The target is a DUF4097 domain-containing protein from Bacteria.

Target sequence: MRHLPAIGLLVLAALPLTAQETRFTPALKAGDRLAISNINGSVTVTRTSGSTAEVVVTKTVKKGDGNLVKAIMEEDAGVVRVCTIYLNRDPDRTTCAGRNSIERGKGKELEVEMRYDVRVPSGVVFEGGTVNGEMSVRGLDRPATVNTVNGSITFDGAGASELQTVNGAITASFDRTGWVGASNIRTVNGAITLTLPSDASLEVSGSTVSGGVTSDFNVTTSGRWGPKRFSGTIGGGGRSLELETVNGAITIRKK

Starting nanobody, with both chains numbered sequentially as shown: QVQLQESGGGLVQPGGSLRLSCAASGDISNIYSVGWYRQAPGHQRELVAVKRSGKPPNYTESVKGRFTISRDNARKMVYLQMNSLKPEDTAVYYCNAVTITVDFPRITYDPYWGQGTQVTVSS

Everything below, structures and outcomes alike, is computed rather than measured: a model judges how favourable each interface looks, and no binding has been tested.

### Design 1: F104N

Phe104 sits in CDR3 of the binder. Would F104N be a step backward for this binder?

Yes, predicted binding worsens, and the starting sequence stays the reference. Phe104 packs against the target's Ser37 and Cys96, while the model finds no clear placement for Asn104. A likely reason is that small, polar Asn cannot replace the greasy surface of Phe.

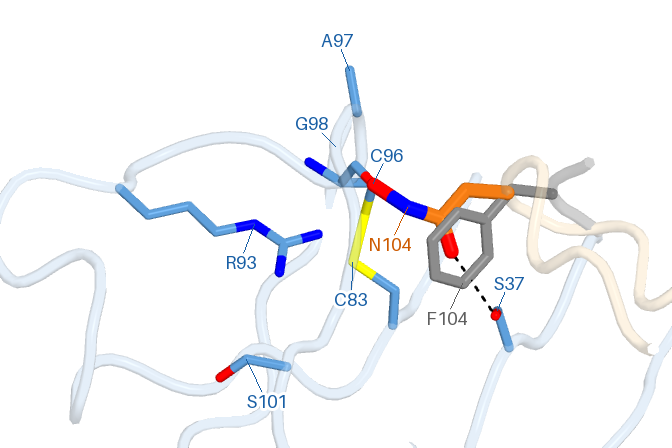
Close-up of F104N, with the old side chain gray, the new one orange and target residues including Ser37 and Cys96 blue. Throughout, dashed lines are the polar contacts of just the one model drawn; the text counts only contacts that most of the models share.

### Design 2: Y32H

Tyr32 belongs to CDR1. Does Y32H leave binding unchanged?

Yes, it is predicted to be about the same, and the replacement is not carried forward. Tyr32 packs on the target's Val149 and hydrogen-bonds to Asn150, and His32 does both as well. His is also a flat aromatic ring with polar atoms, which probably explains why it can stand in.

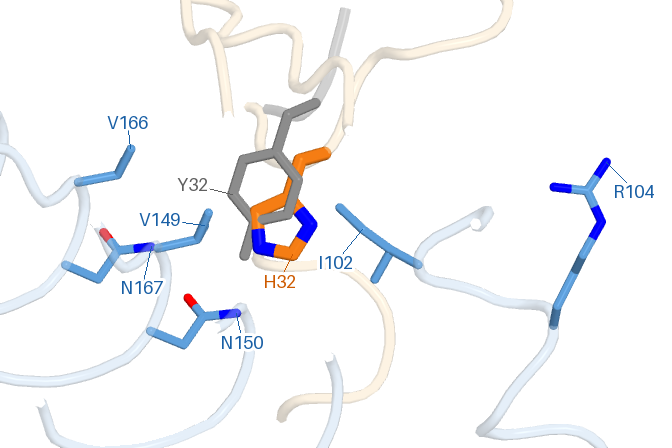
Close-up of Y32H, with target residues including Val149, Asn150 and Asn167.

### Design 3: I107E

Ile107 is another CDR3 residue. What verdict would you give I107E for binding the target?

Unfavourable; binding is predicted to go down, so the reference keeps Ile107. That side chain packs on the target's Thr130, and Glu107 has no well-defined position in the model. Glu carries a negative charge, which is probably costly to place where an uncharged, greasy side chain was resting.

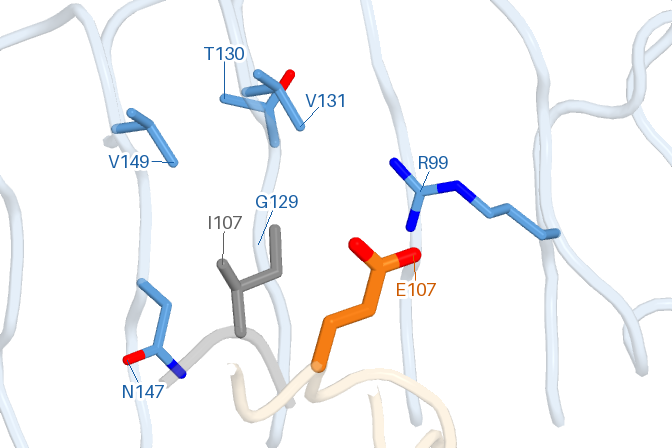
Close-up of I107E, with target residues including Thr130, Asn147 and Val149.

### Design 4: Y109D

Tyr109 lies near the end of CDR3. I am working through a panel of designs and would really appreciate your view: does Y109D make the binder stick better to the target?

No, it is predicted to make binding worse, and Tyr109 stays. Tyr109 packs on the target's Gln164, Thr165, Val166 and Val188, and its side chain hydrogen-bonds to the backbone of Thr165. Asp109 is not placed with confidence. It is short and charged, so it probably cannot cover the same surface.

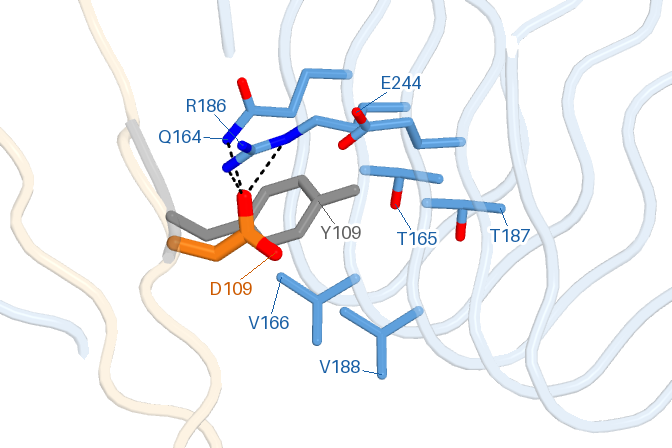
Close-up of Y109D, with target residues including Gln164, Thr165, Val166 and Val188.

### Design 5: R106D

Arg106 is a positively charged CDR3 residue. Would R106D be a step backward for this binder?

Yes, binding is predicted to weaken, and the reference is unchanged. Arg106 forms a salt bridge with the target's Glu162. Asp106 has no clear position, and its negative charge cannot pair with Glu162. The loss of that attraction, perhaps with some repulsion, is the likely reason.

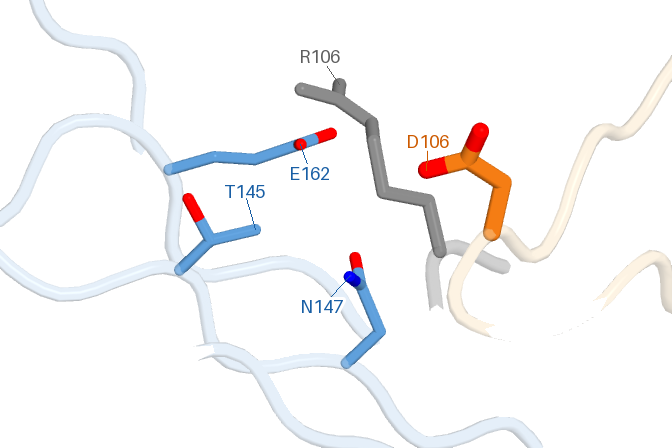
Close-up of R106D, with the target's Thr145, Asn147 and Glu162.

### Design 6: G54E

Gly54 is in CDR2 and has no side chain beyond a hydrogen. Does G54E leave binding unchanged?

Yes, the prediction is essentially flat, and Gly54 is retained. Gly54 makes no lasting contact with the target, and Glu54 only grazes the target's Glu103. Two like charges offer each other little, which may be why the longer side chain brings no gain.

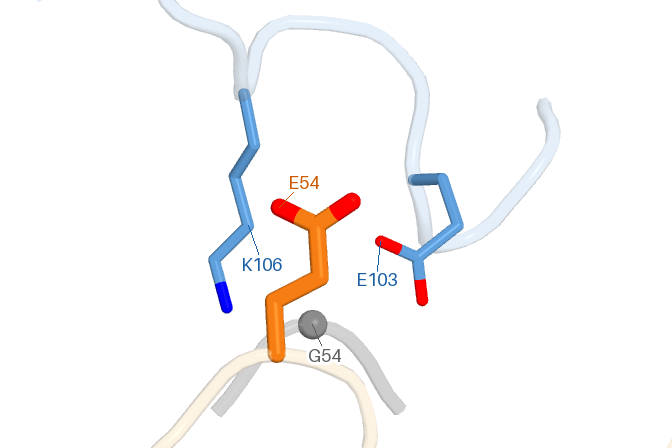
Close-up of G54E, with the target's Glu103 and Lys106.

### Design 7: I107N

Back at Ile107, the new side chain is now polar but uncharged. What verdict would you give I107N for binding the target?

Neutral; predicted binding is flat, and Ile107 stays in the reference. In place of packing on the target's Thr130, Asn107 hydrogen-bonds through its side chain to the Thr130 backbone. It also packs on the target's Asn147 and bonds to it through its own backbone.

Elsewhere, the binder's Arg52 gains a hydrogen bond to the target's Asn167, and Val102 gains contacts with Asn100 and Val131. Tyr109, however, loses its hydrogen bond and packing at Thr165. These gains and losses plausibly offset each other.

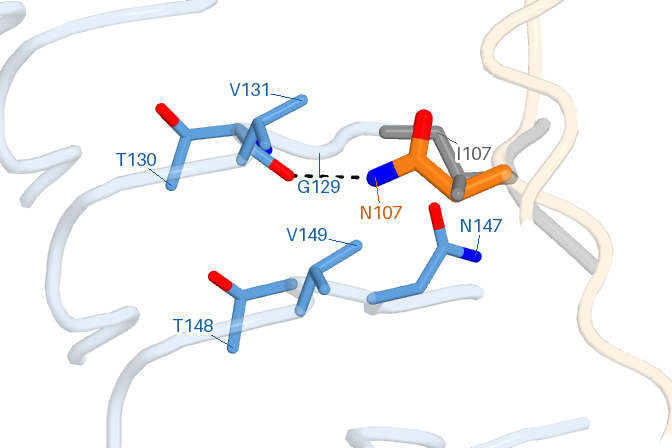
Close-up of I107N, with target residues including Thr130, Val131 and Asn147.

### Design 8: T108L

Thr108 sits between two contacting CDR3 residues. I am still working through the panel and would value your view: does T108L make the binder stick better to the target?

No, it is predicted to make binding worse, and Thr108 remains. Thr108 has no steady contact with the target, and Leu108 is not confidently placed, so the contacts do not explain the drop.

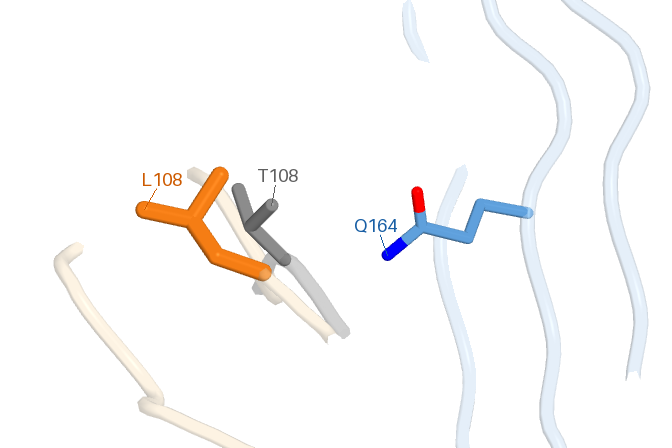
Close-up of T108L, with the target's Gln164.

### Design 9: V102G

Val102 lies in the middle of CDR3. Would V102G be a step backward for this binder?

No, more like standing still: predicted binding is about the same, and the reference keeps Val102. Val102 only lightly touches the target's Gly98, Arg99, Asn100 and Ile102. Gly102 has no clear pose, but with so little contact to lose, a flat result is unsurprising.

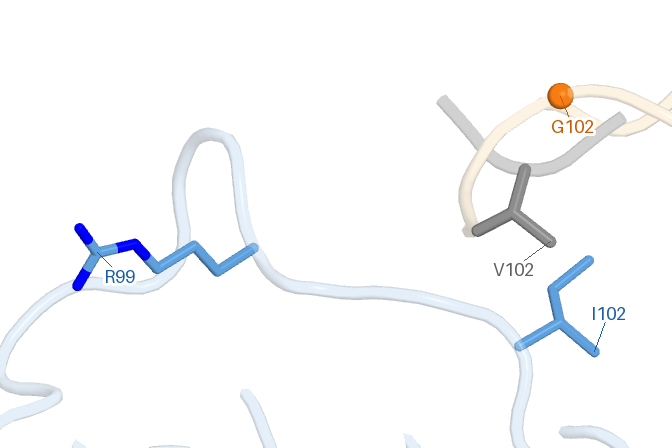
Close-up of V102G, with the target's Arg99 and Ile102.

### Design 10: T108M

Thr108 is replaced again, this time by a long, flexible side chain. Does T108M leave binding unchanged?

Yes, the model sees roughly no change, and Thr108 is kept. Thr108 has no steady target contact, and Met108 has no reliable position either. Nothing in the contacts shows why Met is tolerated here when Leu is not.

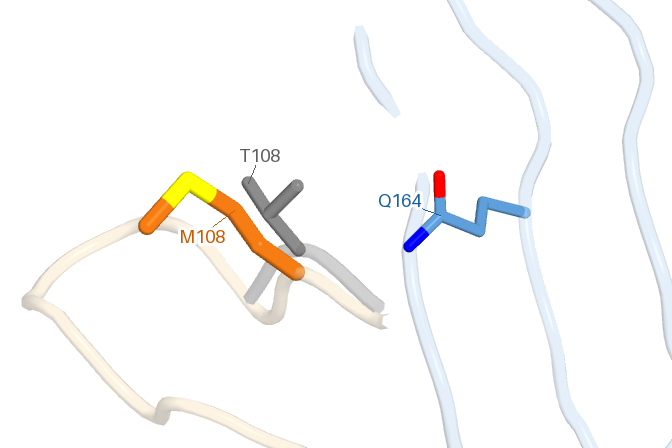
Close-up of T108M, with the target's Gln164.

### Design 11: I100V

Ile100 is a greasy residue early in CDR3, and Val is the same kind of side chain, one carbon shorter. What verdict would you give I100V for binding the target?

Favourable; binding is predicted to go up, and I100V is carried forward into a new reference. Ile100 packs on the target's Val149. Val100 keeps that contact and adds Ile102. The smaller side chain may simply fit better between these two greasy neighbours.

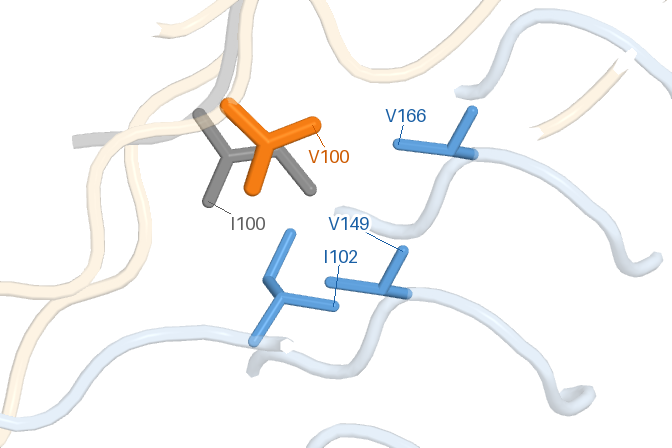
Close-up of I100V, with the target's Ile102, Val149 and Val166.

### Design 12: F104L

With Val100 in place, attention returns to Phe104. Once more I would appreciate your view: does F104L make the binder stick better to the target?

Yes, it is predicted to improve binding by a large margin, and the new reference carries I100V + F104L. Phe104 packs on the target's Ser37 and Arg81. Leu104 packs on Ser37, Ile39, Gly129 and Thr130, and its backbone hydrogen-bonds to Ser37.

Neighbours gain too: the binder's Pro105 now packs on the target's Gly128 and forms a backbone hydrogen bond to Asn147, while Gln44 packs on Gly211. Leu is greasy like Phe but smaller, which probably lets the loop settle closer.

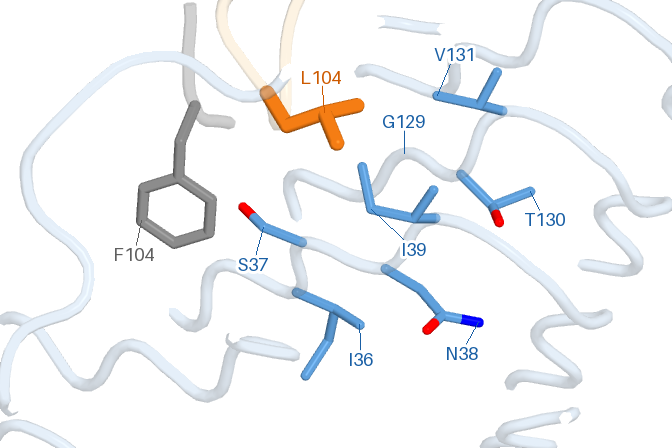
Close-up of F104L, with target residues including Ser37, Ile39, Gly129 and Thr130.

### Design 13: I107L

In this reference, Ile107 packs on the target's Asn147, Val149 and Gln164, with a backbone hydrogen bond to Gln164. Would I107L be a step backward for this binder?

Yes, binding is predicted to worsen, and Ile107 stays. Leu107 keeps the backbone bond and the packing on Asn147 and Val149, but no longer packs on Gln164. Leu has the same size as Ile but a different shape, so a poorer fit is plausible, though the contact change is small.

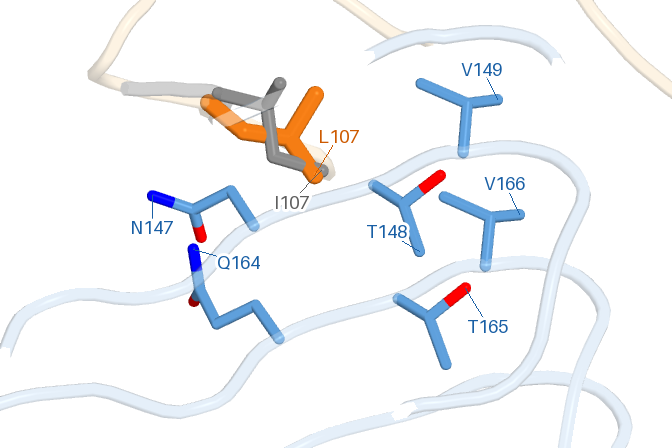
Close-up of I107L, with target residues including Asn147, Val149 and Gln164.

### Design 14: T108D

Thr108 now just brushes the target's Gln164. Does T108D leave binding unchanged?

Yes, it is predicted to be much the same, and Thr108 is retained. Asp108 makes no steady contact, and the binder's Gln44 loses its packing on the target's Gly211. Since Thr108 contributes so little contact, its loss probably matters little.

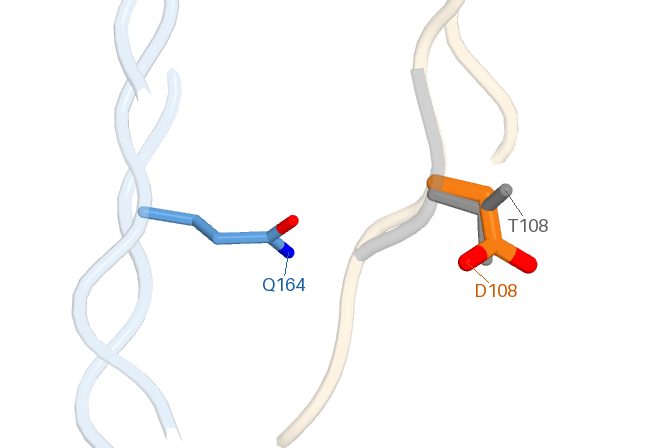
Close-up of T108D, with the target's Gln164.

### Design 15: I107Y

Here Ile107 gives way to a large aromatic side chain. What verdict would you give I107Y for binding the target?

Unfavourable; binding is predicted to fall sharply, and the reference does not change. Tyr107 itself gains contacts: it packs on the target's Gly129, Thr130, Val131, Asn147 and Val149, and its side chain hydrogen-bonds to the Thr130 backbone. But the binder's Leu104 loses its backbone bond to Ser37 and its packing on Gly129 and Thr130. The bulky ring probably crowds Leu104 out.

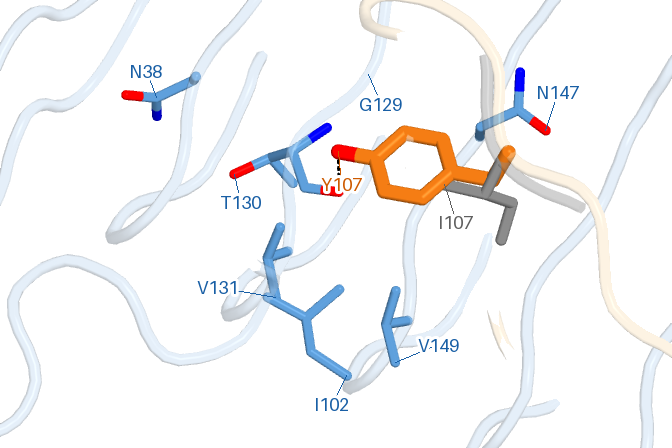
Close-up of I107Y, with target residues including Gly129, Thr130, Asn147 and Val149.

### Design 16: Y109M

Tyr109 now packs on the target's Gln164, Val166, Arg186, Thr187 and Val188. I would welcome your view again: does Y109M make the binder stick better to the target?

No, predicted binding stays roughly where it was, and Tyr109 remains. Met109 keeps most of the packing and the backbone hydrogen bond to Arg186, swapping Gln164 for Thr165. It loses the side-chain bond to the Thr187 backbone. Met is greasy and flexible enough to cover similar ground, which may balance that loss.

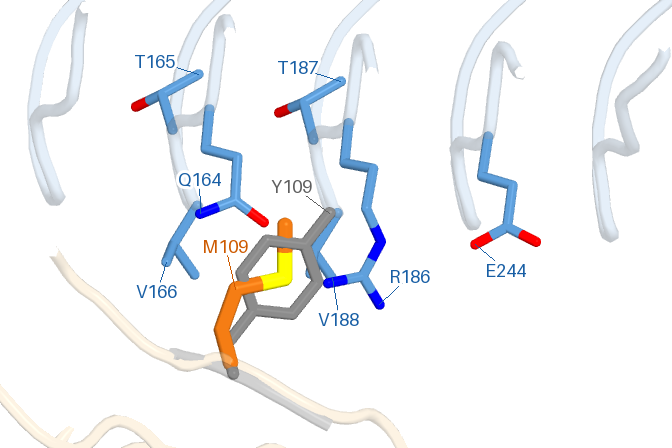
Close-up of Y109M, with target residues including Val166, Arg186, Thr187 and Val188.

### Design 17: Y109F

Phe is Tyr without the hydroxyl group. Would Y109F be a step backward for this binder?

No, a step forward: binding is predicted to improve, and Y109F joins the reference. Phe109 also gives up the side-chain bond to Thr187, but it keeps all of Tyr109's packing and the backbone bond to Arg186, and adds Thr165. Keeping the aromatic ring without a polar group to satisfy probably suits this greasy surface.

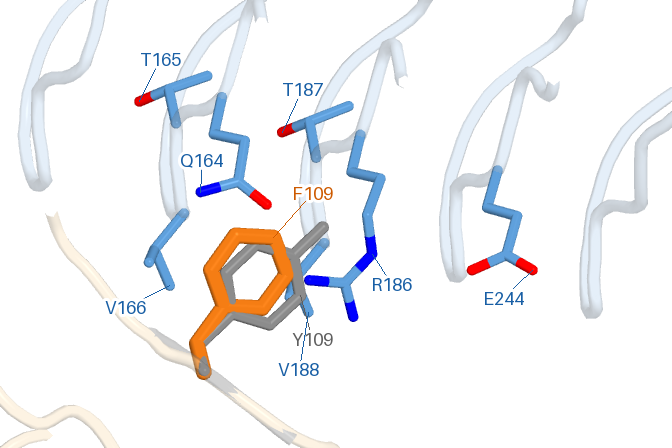
Close-up of Y109F, with target residues including Thr165, Val166, Arg186 and Thr187.

### The best design

The best design overall carries I100V + F104L + Y109F, and is predicted to bind far better than the starting nanobody.

Best binder sequence: QVQLQESGGGLVQPGGSLRLSCAASGDISNIYSVGWYRQAPGHQRELVAVKRSGKPPNYTESVKGRFTISRDNARKMVYLQMNSLKPEDTAVYYCNAVTVTVDLPRITFDPYWGQGTQVTVSS

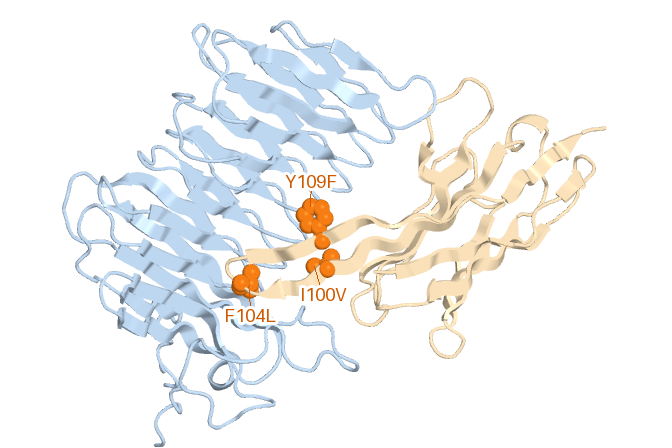
The whole complex, with the target pale blue, the binder pale orange and the side chains that differ from the start shown as orange spheres.

### What this target wants from a binder

The predictions favour a mostly greasy CDR3 with one well-placed positive charge. At position 104, they favour Leu, a mid-sized greasy side chain that reaches the target's Ser37, Ile39, Gly129 and Thr130; Phe is much less favoured, and polar Asn does worse than Phe. At 100, compact Val is preferred to Ile, beside the target's Ile102.

Position 109 favours a flat aromatic ring without a hydroxyl, lying across the target's Gln164 to Val166 and Arg186 to Val188. Met merely matches Tyr there, and charged Asp is worse.

Position 107 is best left as Ile. Glu, Leu and especially Tyr are all predicted to weaken binding. Asn is neutral, but was tried only before Leu104 arrived. More contacts at one residue do not guarantee a better design if a neighbour loses its own.

Position 106 favours positive Arg, which faces the target's acidic residues: Glu162 at the start, Glu127 in the best design. A negative charge there is best avoided.

Other positions are more permissive. Tyr32 can become His without predicted loss, Gly54 gains nothing from Glu, and Val102 tolerated Gly in the starting design. Thr108 accepts Met or Asp but not Leu, for reasons the contacts leave open. The framework residues Gln44, Arg45 and Trp113 also touch the target in the best design, but no replacement tests them, so keeping them is the cautious choice.